Reading a nanobody interface on a DUF1844 protein

The target is a DUF1844 domain-containing protein from Actinomycetota, and the sequence used here may be just one domain of it. The site is a largely helical surface where hydrophobic side chains lie among glutamines and threonines. All structures and binding outcomes described here are computed predictions, and none comes from an experiment.

Target sequence: MSGLWTPGGGEPTPPQGNPVPAPEANAGSESEMGPEAAAEMARIRSEIASISVADHIANHAIGLWQLAVIHLTPDTASPTPNLSTINLDEARLAIDAMACLVDGLGSDLGENAETLQEALAQLRLAYVEVSEKINSGN

Starting nanobody (VHH, 118 residues): EVQLVESGGGVVQPGRSLRLSCAASGFSKMLYVMHWVRQAPGKGLEWIGNIDVFGVTNYNPSLKSLVTISRDDSTNTLYLQMNSLRAEDTAIYYCARSSVFSEEIEYWGKGTLVTVSS

Here is the predicted structure of the unmutated complex.
């Protein structure tokens, strides 16, 4: 009945020094996933916390980059290219959002900053080229 | 700076399998189309396949049943799995990178030699 766990904010809390290795109150009956669910939540939270916020932000910027790519390129997974995902307004929004992250944070993105700046520049050029093809009927 | 370093080549017997690796640095593979290309002795370049920025793979139809391309984003590594190797698979194997917006390959690795010999 209850929904999914949501990771809390802040630093992960290490387990106490006396872990509970087995459930005693529920031997042989249908298992409640409480202790296993709590351990999974703690593991997930710890994994998220082990990655820097700058790296999480870089991954979001890459996601926005990929959204822009979807809206600037035909789908070529099949033998016939599918143009249905080309959408300049959506591509522009994704580009603008990525630019807010990349330009707004600059060197705070650390080692990813230069790579993301290059990726953004390539997107901007591609947007112009796609826009020119659409306007010229190509 | 962009670097592509292939490894895993060597001498293998016909019928065996081999996995090649390409370690990439200086860029994220998630932003580029990654390719495998080979060159047999005295022959031109033969495109094997690629993996795009969404993880979709495309293969040379003549090799499709013999090869699998994959990548591990956590290690920024590209793989080529080759099965049922034949003498004609003897070649230098290159990994390579192109922009998603261009079909031209911009950067090439140094290559790794695979020799299929009985």
């Amino acid at each position: 009945m209850s929904g999914l766990w949501t990771p809390g904010g802040g630093e992960p809390t290490p387990p106490q020094g006396n872990p509970v290795p087995a459930p005693e109150a529920n031997a042989g009956s249908e298992s409640e996933m409480g202790p296993e669910a709590a351990a999974e939540m703690a593991r997930i939270r710890s994994e998220i916390a082990s990655i820097s916020v700058a790296d999480h932000i870089a991954n979001h910027a890459i996601g926005l980059w990929q959204l822009a790519v979807i809206h600037l390129t035909p789908d070529t997974a099949s033998p016939t290219p599918n143009l249905s995902t080309i959408n300049l307004d959506e591509a522009r929004l994704a580009i603008d959002a990525m630019a807010c992250l990349v330009d707004g944070l600059g060197s705070d993105l650390g080692e990813n900053a230069e790579t993301l700046q290059e990726a953004l520049a390539q997107l901007r050029l591609a947007y112009v080229e796609v826009s020119e093809k659409i306007n010229s009927g190509n | 700076e962009v670097q592509l370093v292939e490894s895993g080549g060597g001498v293998v017997q016909p019928g065996r399998s081999l996995r090649l690796s390409c370690a990439a640095s200086g860029f994220s593979k998630m932003l580029y189309v990654m390719h495998w290309v080979r060159q047999a002795p005295g022959k031109g370049l033969e495109w094997i396949g690629n993996i795009d920025v969404f993880g979709v793979t495309n293969y040379n139809p003549s090799l499709k049943s013999l090869v699998t391309i994959s990548r591990d984003d956590s290690t920024n590594t590209l793989y080529l799995q080759m099965n049922s190797l034949r003498a004609e698979d003897t070649a230098i194997y290159y990994c390579a990178r192109s922009s998603v917006f261009s079909e031209e390959i911009e950067y090439w690795g140094k290559g790794t030699l695979v020799t299929v010999s009985s």

Residues are numbered sequentially along each chain, without an antibody numbering scheme. In the starting model, all three of the binder's complementarity-determining regions (CDRs) meet the target. L31 in CDR1 rests against target W65 and A119. In CDR2, V53 touches target W65 and makes a backbone hydrogen bond to Q66, while F54 lies across target Q66, V69 and I70. In CDR3, V100 meets target W65 and V69, and F101 sits against target V69, T73, Q122, L123 and A126.

Every mutation is in the binder. Each mutant is built on, and compared with, the best design so far, called the reference. Contacts can vary a little from one reference to the next, even at unchanged residues.

Mutant 1. F54M/V56I, in CDR2, sharply decreases predicted affinity. In the reference, F54 covers target Q66, V69 and I70, and V56 only grazes target A77. The mutant cannot be placed reliably, so its contacts are unknown. Trading a flat ring for a flexible chain may weaken the packing, but the two mutations cannot be judged separately.

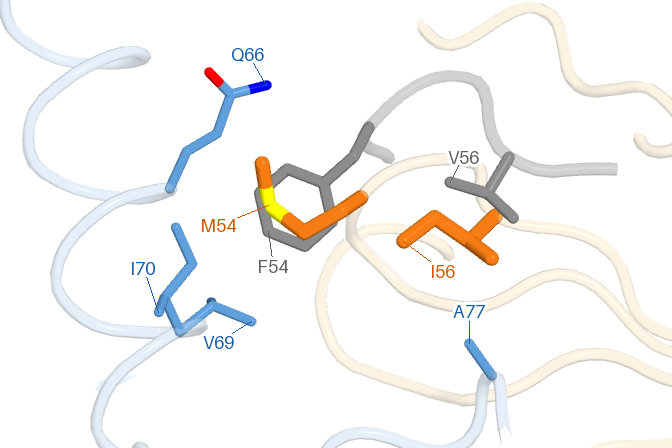
F54M/V56I beside target Q66, V69, I70 and A77, with old side chains in gray, new ones in orange and target residues in blue. The close-ups each come from a single predicted structure, whose polar contacts are dashed; the description keeps to bonds found in a majority of the models.

Mutant 2. E106D, in CDR3, is predicted to bind better. Aspartate keeps the negative charge on a side chain one carbon shorter. Neither residue holds a consistent contact with the target, so the contacts do not explain the gain. E106D is carried forward.

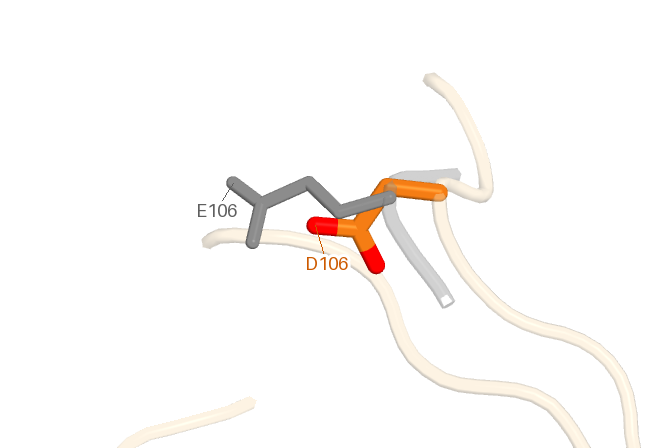
E106D, with no target residue near enough to be drawn.

Mutant 3. F101K, also in CDR3, ranks far lower. The reference phenylalanine lies against target T73, Q122 and A126, whereas the lysine mutant has no dependable pose. A likely reason is that lysine removes a broad nonpolar face and brings a charge that is costly to bury.

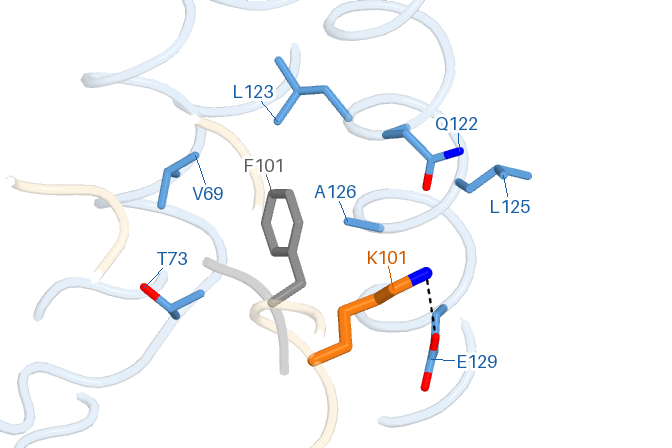
F101K among target V69, T73, Q122, L123, L125, A126 and E129.

Mutant 4. With K29L in CDR1, predicted affinity increases. A positive side chain becomes a hydrophobic one, but neither engages the target steadily, and any effect on the loop's shape is conjecture. K29L joins E106D in the reference.

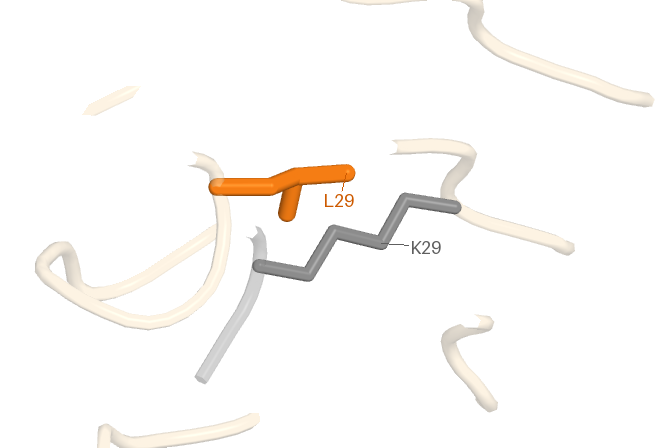
K29L, with no target residue close enough to appear.

Mutant 5. M30I, in CDR1, leaves predicted affinity about unchanged. Methionine rests on target I62, while the shorter, branched isoleucine only brushes I62 and W65. Close packing from this position seems dispensable here. The reference keeps M30.

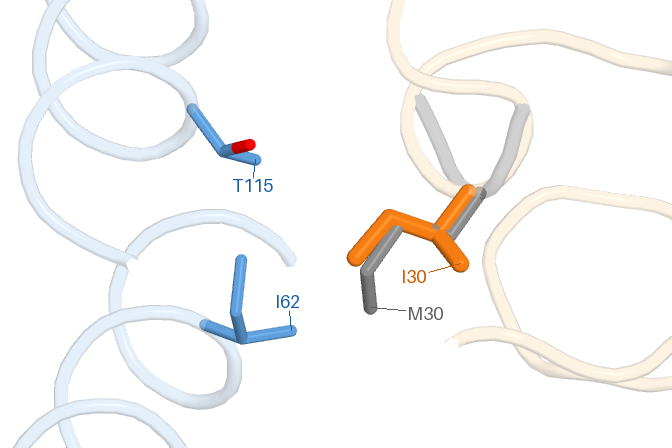
M30I near target I62 and T115.

Mutant 6. S28R, in CDR1, is computed to be unfavorable. Serine touches target T115 and hydrogen bonds to T115 and E118, with a backbone hydrogen bond to E118 as well. Arginine retains only the packing against T115, and the binder shifts. Binder L31 gains target I62, V100 gains target W65, and F101 exchanges target L72 for L123. These additions apparently fail to repay the hydrogen bonds that the small serine allows.

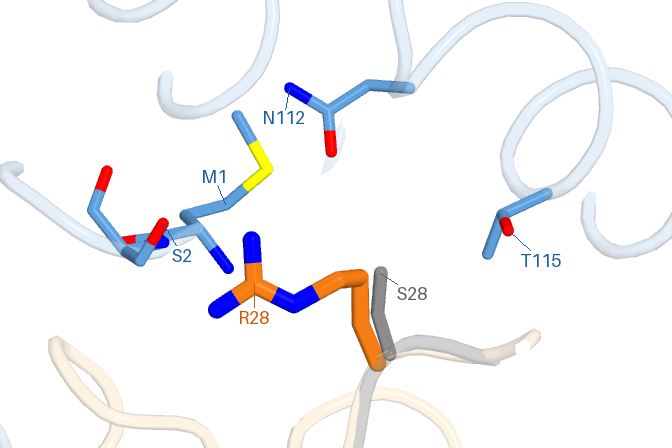
S28R with target M1, S2, N112 and T115, the old binder superimposed on the new pose.

Mutant 7. S99R, in CDR3, is predicted to bind worse. Serine has no regular partner on the target, and arginine makes only glancing contact with target E129, despite their opposite charges. Meanwhile, binder V100 loses its contact with target V69, which suggests that the long side chain disturbs the loop.

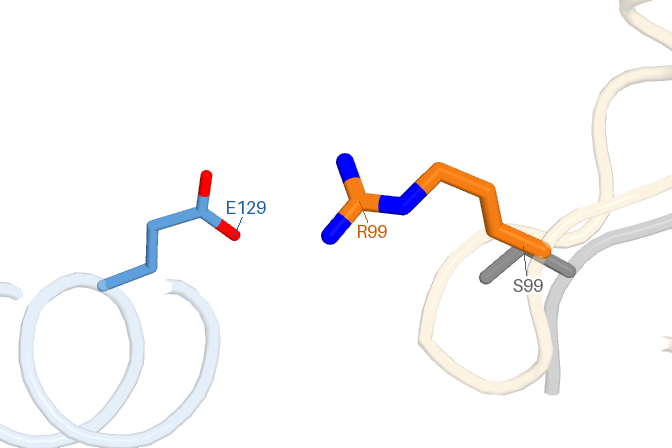
S99R and target E129.

Mutant 8. F54L/F101W changes CDR2 and CDR3 together, and predicted affinity decreases steeply. L54 keeps target Q66 and I70 but lets go of V69. W101 keeps target L72, T73 and A126, adds V69 and L123, and loses Q122. Both replacements are hydrophobic, so shape probably matters at one or both positions, though neither mutation can be singled out.

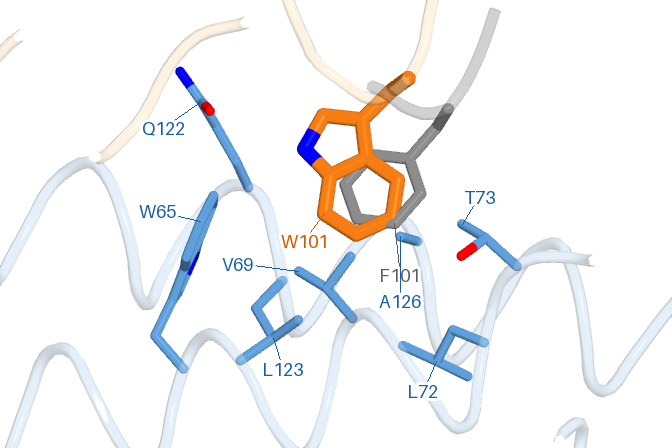
F101W amid target W65, V69, L72, T73, Q122, L123 and A126.

Mutant 9. M30I/S99R, spanning CDR1 and CDR3, ranks much lower. Here I30 rests on target I62 as methionine does, and R99, like serine, makes no lasting contact. Binder L31 gains target I62, V100 swaps target V69 for W65, and F101 loses target L72. S99R probably contributes, given its result alone, but the contacts do not explain why the pair fares worse than either single mutant.

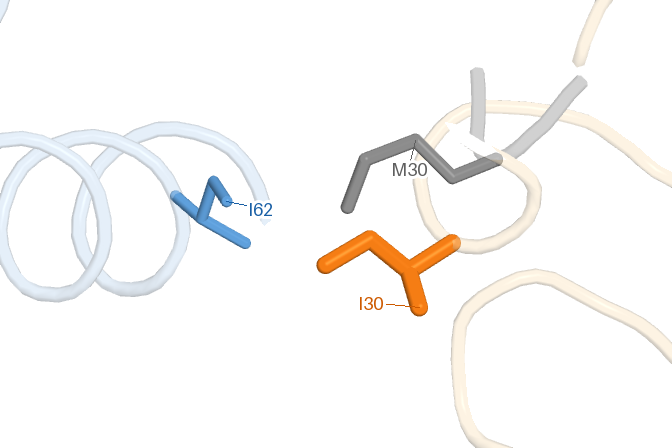
M30I next to target I62.

Mutant 10. V53Q/F101Y, in CDR2 and CDR3, is computed to be strongly unfavorable. In the reference, V53 meets target W65 and makes a backbone hydrogen bond to Q66, while F101 contacts target L72, T73, Q122 and A126. No trustworthy arrangement emerges for the mutant. Both mutations put polar groups where nonpolar side chains pack, which may carry a cost in shedding water.

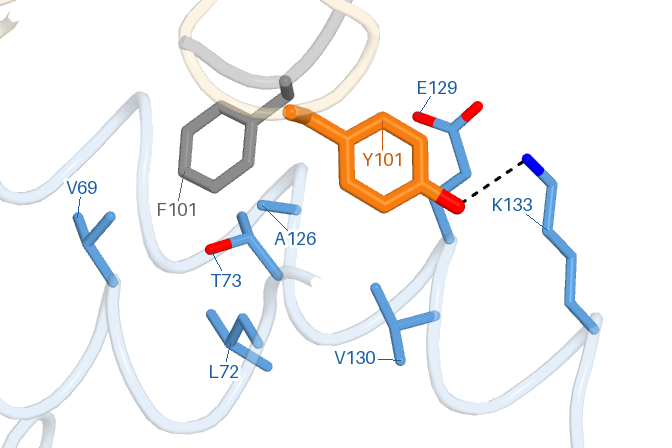
F101Y with target V69, L72, T73, A126, E129, V130 and K133.

Mutant 11. F27Y, in CDR1, ranks about level with the reference. Either ring just skims target E118, so the added hydroxyl seems to have little to gain or disrupt at this edge of the interface. F27 stays.

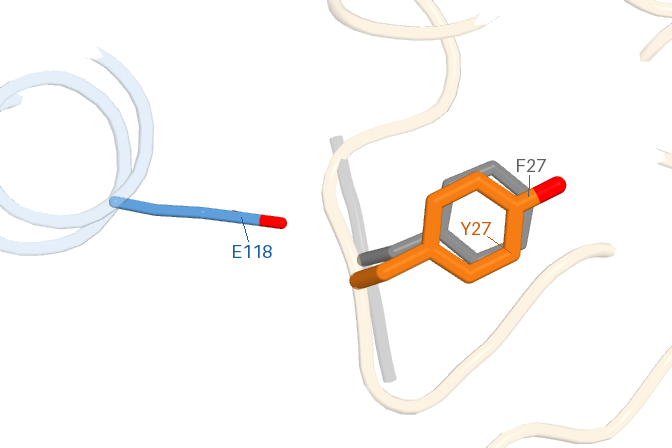
F27Y alongside target E118.

Mutant 12. L31M, in CDR1, decreases predicted affinity. Leucine spans target W65, E118 and A119, but methionine keeps only W65. Elsewhere, binder V100 gains target W65 and F101 loses target L72. The branched leucine appears better than a slender, flexible chain at bridging these two helical stretches of the target.

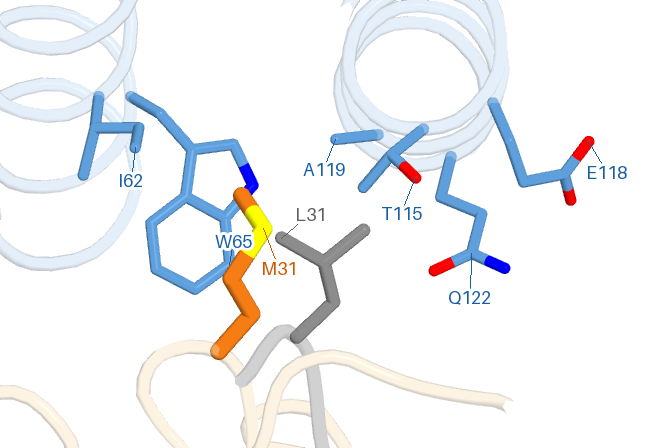
L31M against target I62, W65, T115, E118, A119 and Q122.

Mutant 13. M30L/L31F, at adjacent CDR1 positions, is predicted to bind better. Position 30 goes from packing against target I62 to lightly touching I62 and W65. F31 retains target W65 and A119, gives up E118, and adds I62 and T115. The broader ring plausibly fills the space between the helices more fully, although neither mutation is tested alone. Both enter the reference.

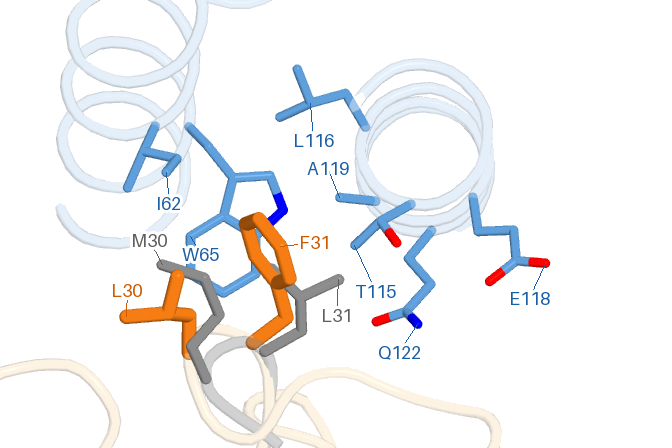
M30L/L31F with target I62, W65, T115, L116, E118, A119 and Q122.

Mutant 14. F31W is computed to be roughly neutral. Tryptophan preserves the contacts with target I62, W65, T115 and A119, reaches L116 and forms a hydrogen bond to T115. There seems to be room for a larger ring, but extra contacts need not raise predicted affinity. The reference retains F31.

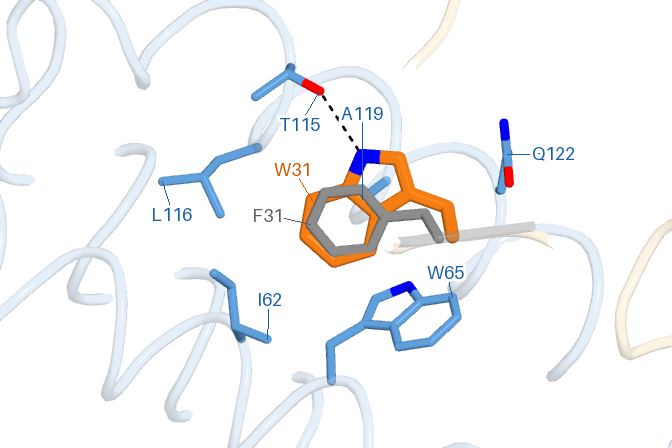
F31W among target I62, W65, T115, L116, A119 and Q122.

Mutant 15. F101Y, this time alone, ranks lower. Phenylalanine contacts target V69, L72, T73, Q122 and A126, of which tyrosine keeps only Q122 and A126. The backbone hydrogen bond from binder V53 to target Q66 also disappears. The hydroxyl may fit poorly in this largely nonpolar spot, displacing the ring enough to affect CDR2 as well.

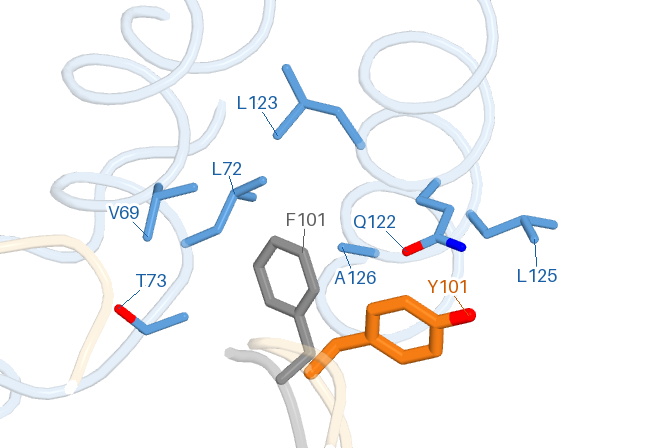
F101Y beside target V69, L72, T73, Q122, L123, L125 and A126.

Mutant 16. F31N brings a large decrease in predicted affinity. The reference ring sits against target I62, W65, T115 and A119, while the mutant settles into no convincing pose. Small, polar asparagine is probably unable to replace that hydrophobic surface.

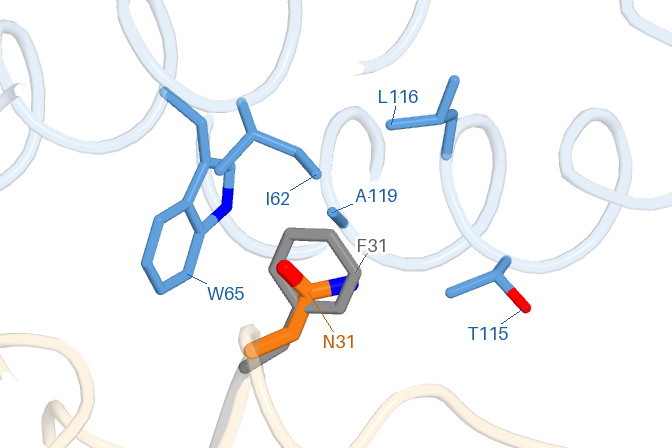
F31N near target I62, W65, T115, L116 and A119.

Mutant 17. F31V is predicted to bind much worse. Valine still meets target I62 and W65 but no longer reaches T115 or A119. Binder L30 settles onto target I62, and F101 loses target L72. Hydrophobicity alone looks insufficient at position 31: like methionine earlier, valine contacts only one side of the gap between the helices.

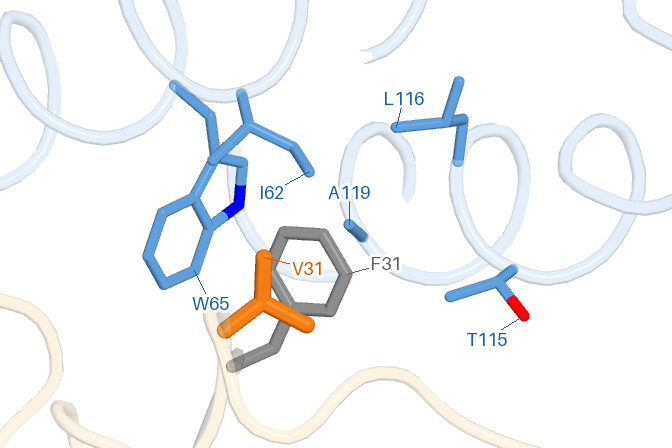
F31V with target I62, W65, T115, L116 and A119.

Mutant 18. F31Y/F54S, in CDR1 and CDR2, ranks far lower. In the reference, F31 contacts target I62, W65, T115 and A119, and F54 covers target Q66, V69 and I70. The mutant's placement is too uncertain to assign contacts. Serine removes one ring and tyrosine adds a hydroxyl to the other, and either or both could be responsible.

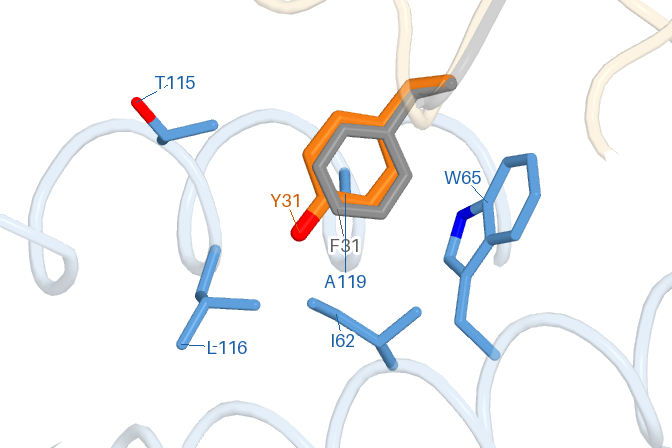
F31Y with target I62, W65, T115, L116 and A119, the mutant superimposed on the earlier design's pose.

The best design overall is mutant 13, which carries K29L/M30L/L31F/E106D relative to the start. It is predicted to bind far better than the starting nanobody, and its interface is modelled with moderate confidence.

Final sequence: EVQLVESGGGVVQPGRSLRLSCAASGFSLLFYVMHWVRQAPGKGLEWIGNIDVFGVTNYNPSLKSLVTISRDDSTNTLYLQMNSLRAEDTAIYYCARSSVFSEEIDYWGKGTLVTVSS

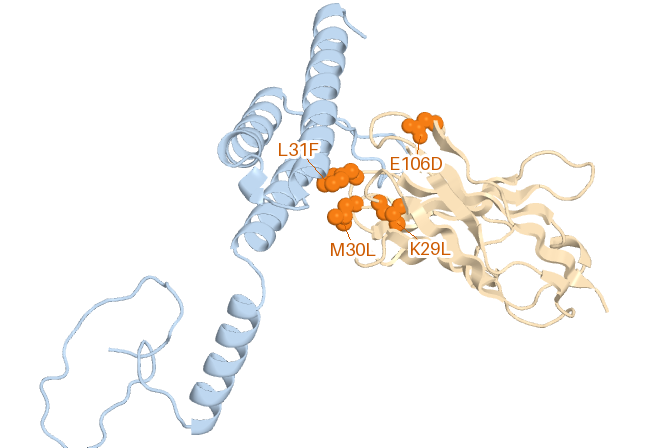
The whole final complex, with the target in pale blue, the binder in pale orange and side chains that differ from the start as orange spheres.

Against this target, the predictions favor an aromatic side chain from each CDR. Binder position 31 prefers a large hydrophobic ring that reaches from target I62 and W65 across to T115 and A119. Phenylalanine and tryptophan do about equally well there, valine and asparagine do much worse, and methionine falls below leucine. At position 101, facing target V69, L72, T73, Q122 and A126, phenylalanine is favored over tyrosine and strongly over lysine. F54, on target Q66, V69 and I70, also looks worth keeping, although every replacement comes paired with another mutation.

Around these rings, the final model has binder V53 against target W65 with a backbone hydrogen bond to Q66, and binder Y32 hydrogen bonded to target Q122. The predictions also favor L29 and D106 in the binder, for reasons the contacts leave open, and tolerate the conservative single changes tried at positions 27 and 30. They disfavor arginine in place of the small serines at 28 and 99, and they most clearly disfavor trading the rings at 31 and 101 for small, polar or charged side chains.